How can a helical binder grip a small surface where greasy side chains, hydroxyl groups and positive charges lie side by side? It must cover the nonpolar atoms while compensating polar groups for the water they lose. That was the problem posed to an 83-residue minibinder by an SH3b domain-containing protein from Desulfobacterales. All structures and outcomes here were computed, and none was measured experimentally.

Target sequence: MLIFSITALYHFYETTHGTQAVILDREVSVRSGFDDSSTELFVLHAGTRVAVEKKSKDFLKICFSDDKIGWIKAKEAGLI

Starting binder: NSMEILKREIEETIEEIIRVVKRLGGSEEVLKKIRETVEKYRGNLKKMLIRLNGILNEFPKINPSKEVIMLALRAPDLYVDLD

Co-folded model of the target and the binder:
Amino acid sequence: MLIFSITALYHFYETTHGTQAVILDREVSVRSGFDDSSTELFVLHAGTRVAVEKKSKDFLKICFSDDKIGWIKAKEAGLI
Amino acid sequence: NSMEILKREIEETIEEIIRVVKRLGGSEEVLKKIRETVEKYRGNLKKMLIRLNGILNEFPKINPSKEVIMLALRAPDLYVDLD
Repeated sequence: MLIFSITALYHFYETTHGTQAVILDREVSVRSGFDDSSTELFVLHAGTRVAVEKKSKDFLKICFSDDKIGWIKAKEAGLI
Repeated sequence: NSMEILKREIEETIEEIIRVVKRLGGSEEVLKKIRETVEKYRGNLKKMLIRLNGILNEFPKINPSKEVIMLALRAPDLYVDLD
């Protein structure tokens, strides 16, 4: 009899079906807004994989972890 | 419909912004700027949201607050939903 974890299935679904991106620039400021003067929330480096929660032509809303969410320029990452 | 829901969400977010800025000791000058921005850009919600985001990002530089930063994050989110 297989024992089934709903939490494990949900986690696999999110990681396998969500849009992801890889940070392209050496150092990318993740901000609370679109402007370069917007507050920097954290920094990510080239090669980092992130989830994409929302996208537009010029900007991506990315999630690195539960507490690390913010906006980057679309050109700073490559969608996978 | 979804546009009416989004407009309501924007209005509720604006009210929450005013409430939070007041609670955190935002000056009458900042509150006046927020209200003027809402009135000036009433006909262009995308531009309104960008201008409000700009105001909210300047406030934490003087008096940082996670609550204000989280509200600032919502403004670009709503902007993209309008696209």

At the start, the binder's third helix lay against a target loop, with Ile50 touching target Phe34, Asn53 hydrogen-bonding to the backbone of target Ser32, and Asn57 bonding to target Ser32 and Thr39. The fourth helix covered target Phe34, Leu41 and Trp71 and offered aspartates to the target's lysines. Each round mutated the best design so far, called the parent.

Round 1 set I50M + P76T + D81N against the parent: the variant was predicted to bind more weakly. Ile50 and Pro76 had both touched target Phe34, while Asp81 had paired with target Lys54. The variant could not be placed reliably, so its contacts were unknown, but disturbed packing or the missing charge could have contributed.

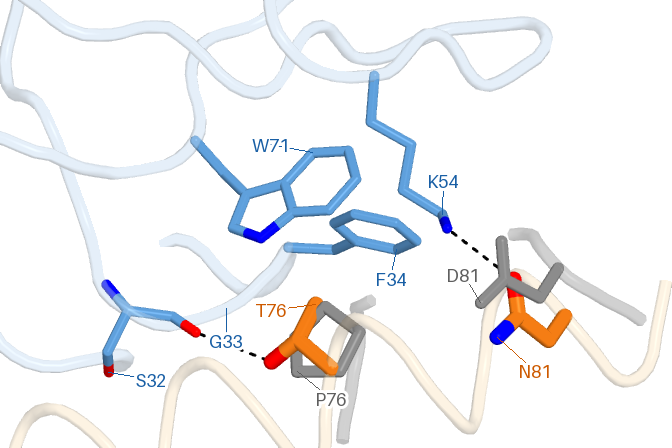
P76T and D81N near target Phe34, Lys54 and Trp71, with old side chains gray, new ones orange and target residues blue. Each close-up shows one of several predicted models, with close polar atoms joined by dashes; some don't hold up in repeat predictions, and the text doesn't count them.

Round 2 brought I69P + L73I, and this variant was expected to bind the target far worse. In helix 4, binder Ile69 had rested on target Leu41, and Leu73 on target Ser32. No dependable arrangement emerged. Proline lacks the amide hydrogen used in helical bonding, and isoleucine branches close to the backbone, so either might have distorted the fit.

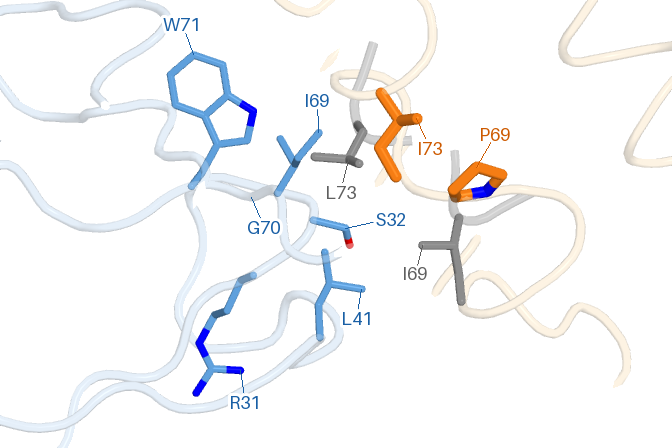
I69P and L73I, overlaid on the parent's pose, near target Ser32 and Leu41.

In round 3, the binder bearing L73Y + V80D was predicted to engage the target far less tightly than the parent. Val80, in helix 4, had nestled among target Phe34, Lys54, Ser56 and Trp71. The new geometry was uncertain, but burying a carboxylate against aromatic rings is generally costly, and tyrosine may have crowded position 73.

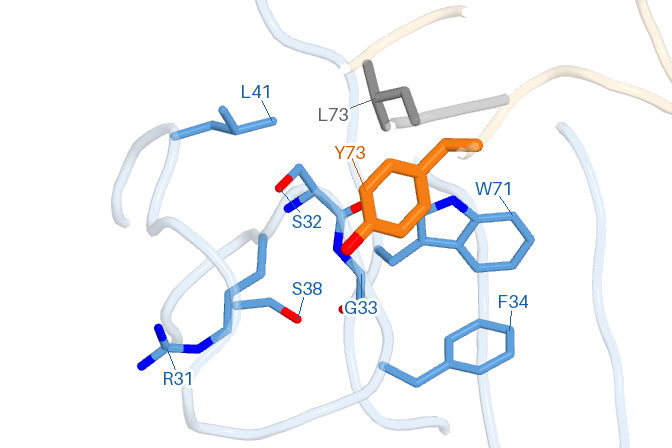
L73Y, overlaid on the parent's pose, near target Ser32, Phe34 and Trp71.

When N57H + L73F was modeled in round 4, the complex was greatly destabilized, and the binder had no clear placement. Histidine may have been unable to reproduce Asn57's hydrogen bonds to target Ser32 and Thr39, while phenylalanine put a rigid ring where leucine had met that same serine.

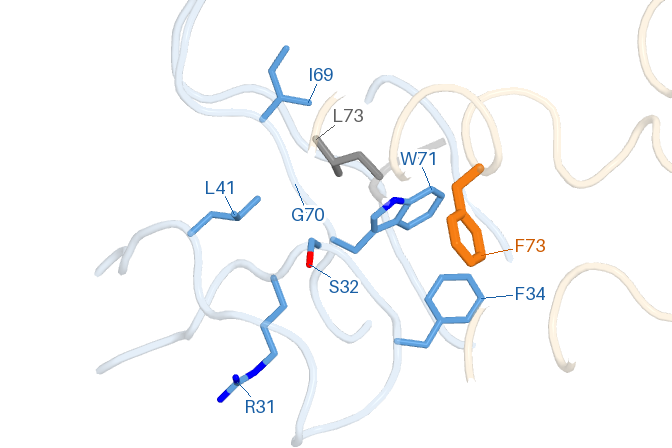
L73F, overlaid on the parent's pose, near target Ser32, Leu41 and Trp71.

Round 5 compared N53T + D77Y with the parent: predicted binding was far weaker. Asn53 had reached the backbone of target Ser32, and Asp77 had formed salt bridges with target Lys54 and Lys61. Without a trustworthy structure, threonine's shorter reach and tyrosine's bulk remained only possible explanations.

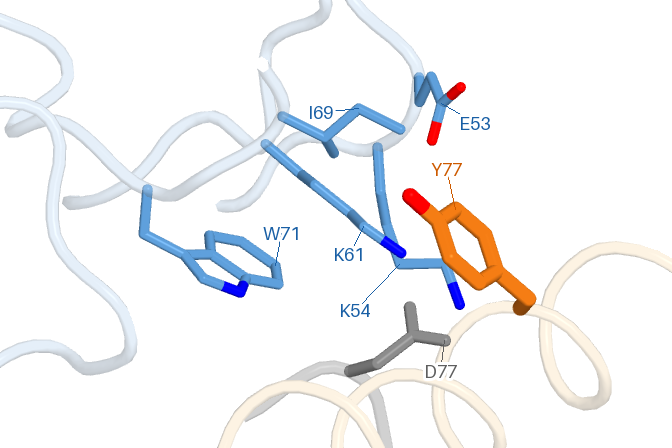
D77Y, overlaid on the parent's pose, near target Lys54, Lys61 and Trp71.

Round 6 introduced N57D + P76M, and this variant was predicted to bind the target far better. Asp57 kept side-chain hydrogen bonds to target Ser32 and Thr39, although its own backbone no longer bonded to that threonine. Met76 lay against target Phe34 and Trp71, as proline had. Elsewhere, binder Lys66 gained a salt bridge to target Asp67, and Asp77 lost its bridge to target Lys54.

A carboxylate plausibly accepted stronger hydrogen bonds than the similarly shaped amide, while methionine may have suited the helix and followed the aromatic rings more closely. Their contributions could not be separated, and both were carried into the new parent.

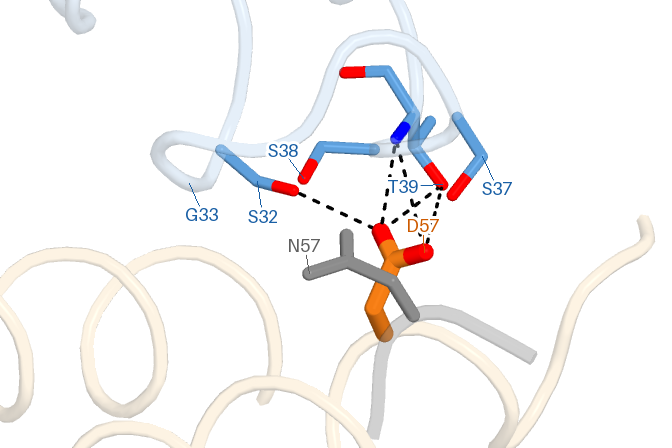
N57D beside target Ser32, Ser38 and Thr39.

In round 7, the binder carrying D57Q + D77F + V80Y was expected to hold the target far less tightly than its new parent. No reliable pose was found. Glutamine lengthened and neutralized the side chain serving target Ser32 and Thr39, and the added rings may have overfilled the space around target Lys54.

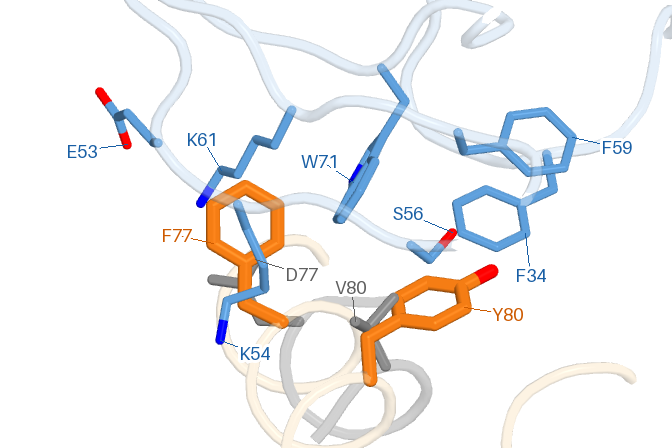
D77F and V80Y, overlaid on the parent's pose, near target Lys54, Lys61 and Trp71.

When N53T + I69L + D83H was modeled in round 8, the complex was strongly destabilized and its geometry was unresolved. Binder Ile69 had touched target Leu41, whereas Asp83, at the binder's tail, only grazed target Ser56. The recurrence of N53T cast suspicion on losing the bond to target Ser32, without isolating it.

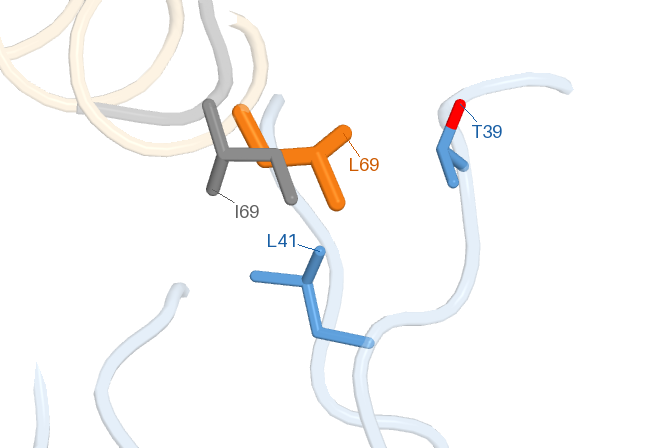
I69L near target Thr39 and Leu41.

Round 9 set A72N + L73M against the parent: computed binding was far weaker. Position 72, in helix 4, still only brushed target Ser32. Met73 kept leucine's contacts with target Ser32 and Ile69 and also reached target Lys61, Gly70 and Trp71. Meanwhile, Asp77 traded packing for a salt bridge with target Lys54, and Asp57 lost its bond to the backbone of target Thr39. Broader contact in one place may have cost precision in another.

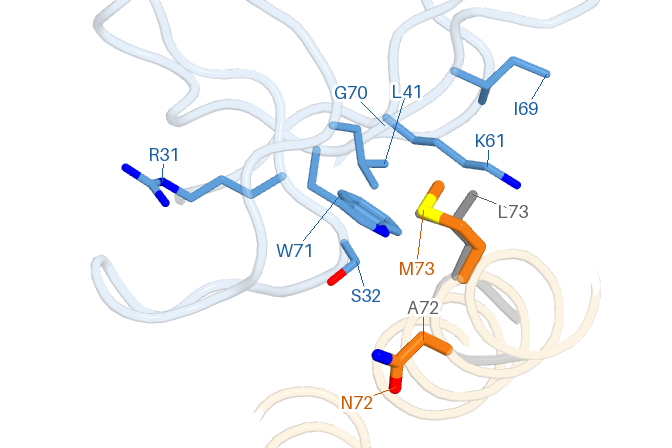
A72N and L73M near target Ser32, Ile69 and Trp71.

Round 10 tried D57M + K61Q + L73R, a variant predicted to bind the target far worse. Binder Lys61, in helix 3, had scarcely touched target Thr39. Although the new contacts were unknown, likelier causes were methionine's inability to replace Asp57's hydrogen bonds and arginine's charge beside target Ile69.

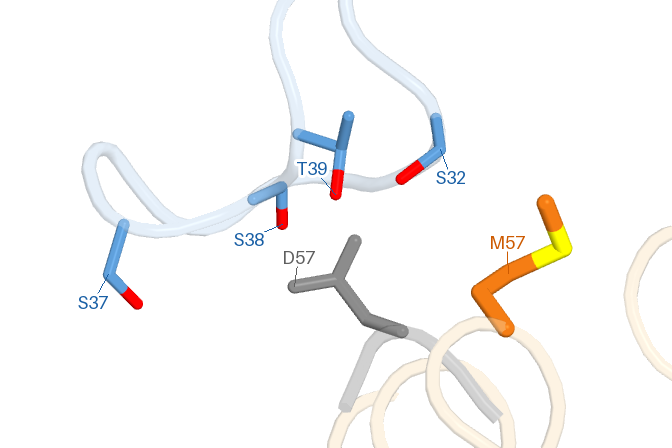
D57M beside target Ser32, Ser38 and Thr39.

In round 11, the binder bearing P60A + A72R engaged the target far less tightly than the parent in the model. Position 60, in helix 3, made no lasting contact either way. Arg72 turned a glancing touch on target Ser32 into a hydrogen bond, but Asn53 and Asp57 both lost their bonds to that residue. The arginine appeared to compete with its established partners.

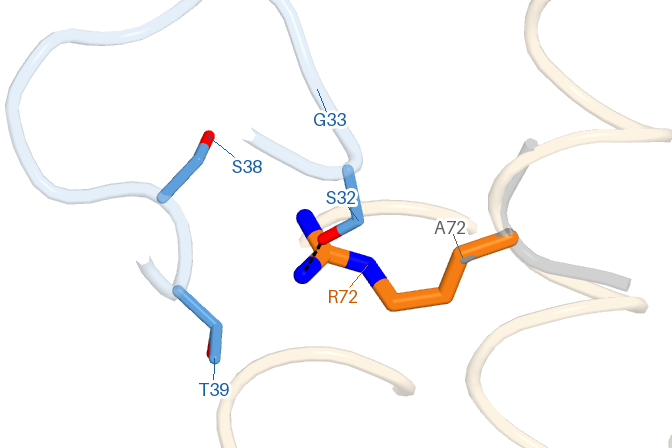
A72R near target Ser32, Gly33 and Thr39.

When L73I + M76V was modeled in round 12, the complex was greatly destabilized. Ile73 still met target Ser32 but lost leucine's contact with target Ile69. Val76 remained against target Phe34 and Trp71, and Asp77 regained its bridge to target Lys54. Both replacements branch at the beta carbon, which may have limited their reach and strained helix 4.

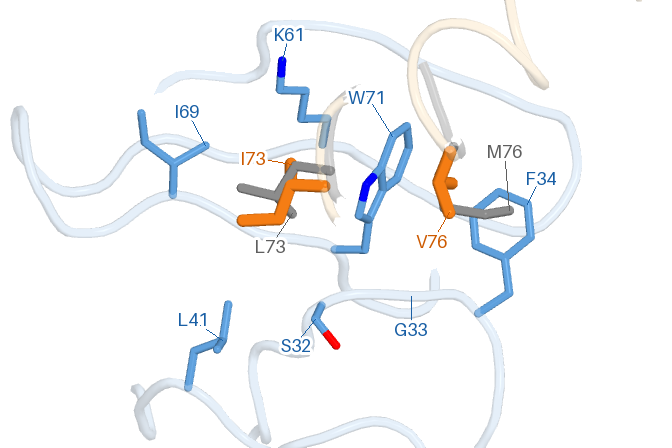
L73I and M76V near target Ser32, Phe34, Ile69 and Trp71.

Round 13 compared L73A + D83R with the parent: predicted binding was far weaker, with no convincing placement. Alanine removed most of the side chain that had touched target Ser32 and Ile69, probably leaving a gap. The charge reversal at the binder's tail, near target Ser56, could also have mattered.

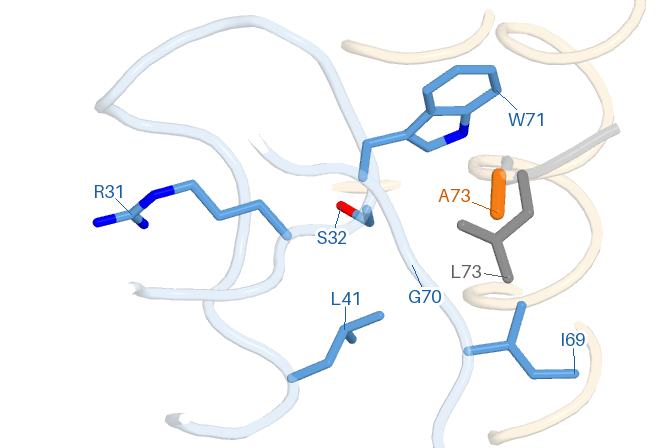
L73A near target Ser32, Ile69 and Gly70.

Round 14 brought D57T + L73S, and this variant was expected to bind the target far worse. Its position on the target was uncertain. Threonine's hydroxyl was presumably a poor substitute for the carboxylate linking target Ser32 and Thr39, and serine offered little nonpolar surface to target Ile69.

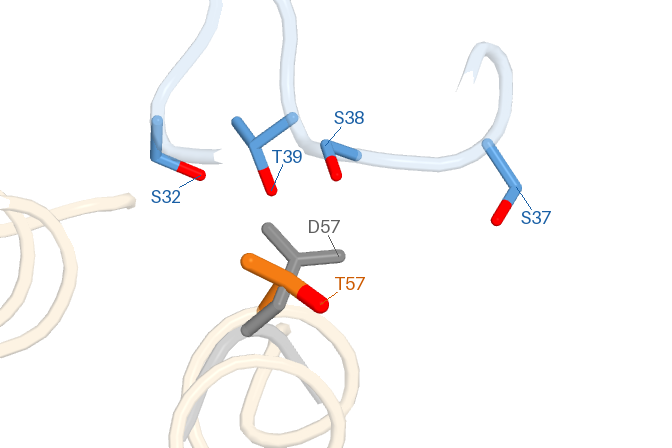
D57T beside target Ser32, Ser38 and Thr39.

In round 15, the binder bearing I50V + N63V was predicted to engage the target more tightly than the parent, and it became the new parent. Ile50 had by then lost steady contact with the target. Val50 made none either, nor did loop position 63 before or after mutation. Asp77 recovered its bridge to target Lys54, but that had also happened in rounds 9 and 12, so the contacts did not explain the gain.

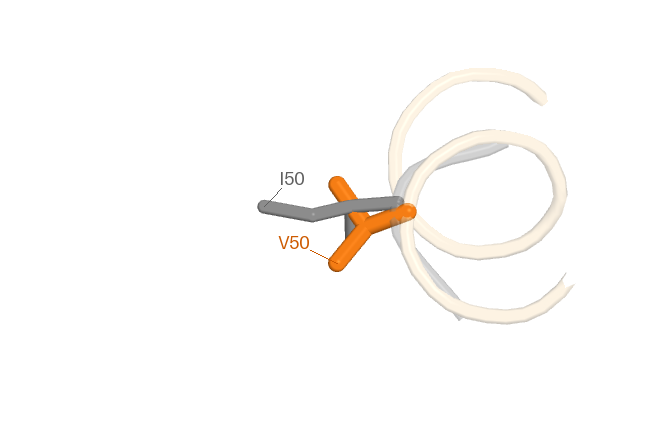
I50V on the binder, with no target residue near enough to be drawn.

When K32N + K47E was modeled in round 16, the stability of the complex was essentially unaffected, and the parent was retained. These binder positions, in helices 2 and 3, had no persistent target contact before or after, which probably explained why the change in charge was tolerated.

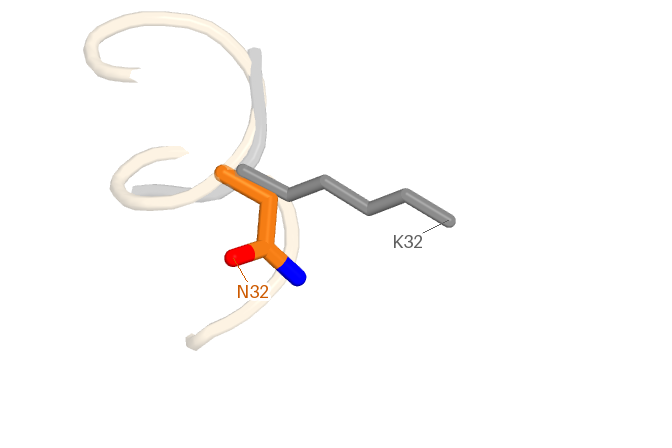
K32N on the binder, with no target residue close enough to appear.

Round 17 set P60N + I62V + D77T against the parent: the variant was predicted to bind more tightly, and all three mutations were kept. Positions 60 and 62, in helix 3, remained without steady target contacts. Thr77 replaced the salt bridges to target Lys54 and Lys61 with a hydrogen bond to the latter, and Leu73 gained a backbone hydrogen bond to target Trp71. A neutral side chain may have been cheaper to strip of water, or removing proline may have relaxed helix 3.

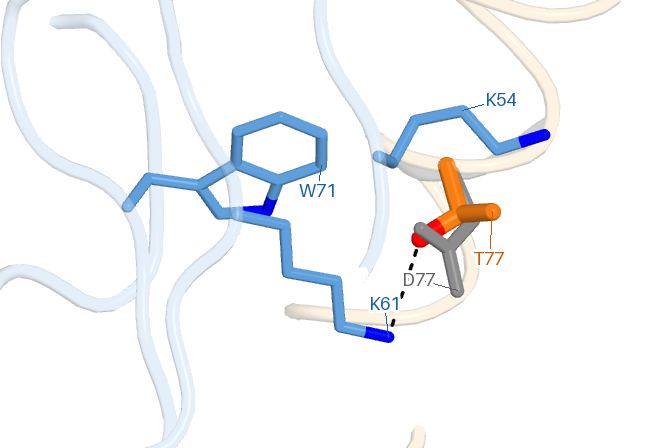
D77T near target Lys54, Lys61 and Trp71.

The best design therefore carried I50V + N57D + P60N + I62V + N63V + P76M + D77T. It was predicted to bind far better than the starting binder, with a confidently modeled interface.

Final binder: NSMEILKREIEETIEEIIRVVKRLGGSEEVLKKIRETVEKYRGNLKKMLVRLNGILDEFNKVVPSKEVIMLALRAMTLYVDLD

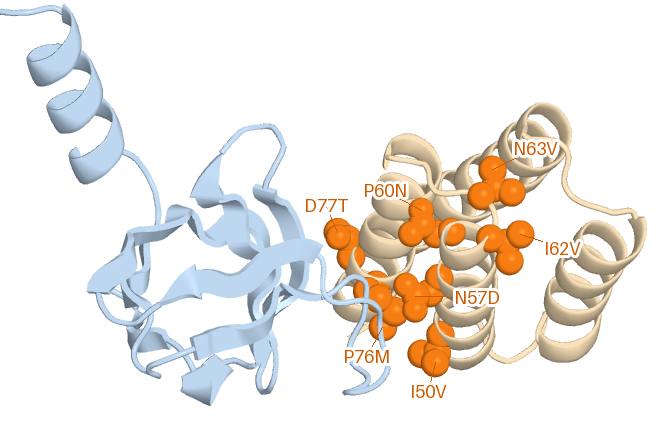
The whole final complex, with the target pale blue, the binder pale orange and side chains that differ from the start as orange spheres.

For this target, the predictions favored short polar side chains facing its Ser32 and Thr39, namely binder Asn53 and Asp57. Alongside them they favored a nonpolar face on helix 4, with binder Ile69 on target Leu41, Leu73 against target Ser32, Ile69 and Gly70, Met76 and Val80 over target Phe34 and Trp71, and Tyr79 on target Phe34. Polar partners completed the interface: binder Lys66 for target Asp67, Thr77 for target Lys61, and Asp81 for target Lys54. Position 77 did not need a charge.

Because mutations always came in groups, the warnings were inferences. The predictions argued against replacing Leu73 with anything tried, whether larger, smaller or differently branched, and against bulky or poorly hydrogen-bonding residues at binder position 57. They also disfavored threonine at 53, aromatic rings at 77, a charge or ring at 80, and a long side chain at 72 that competed for target Ser32.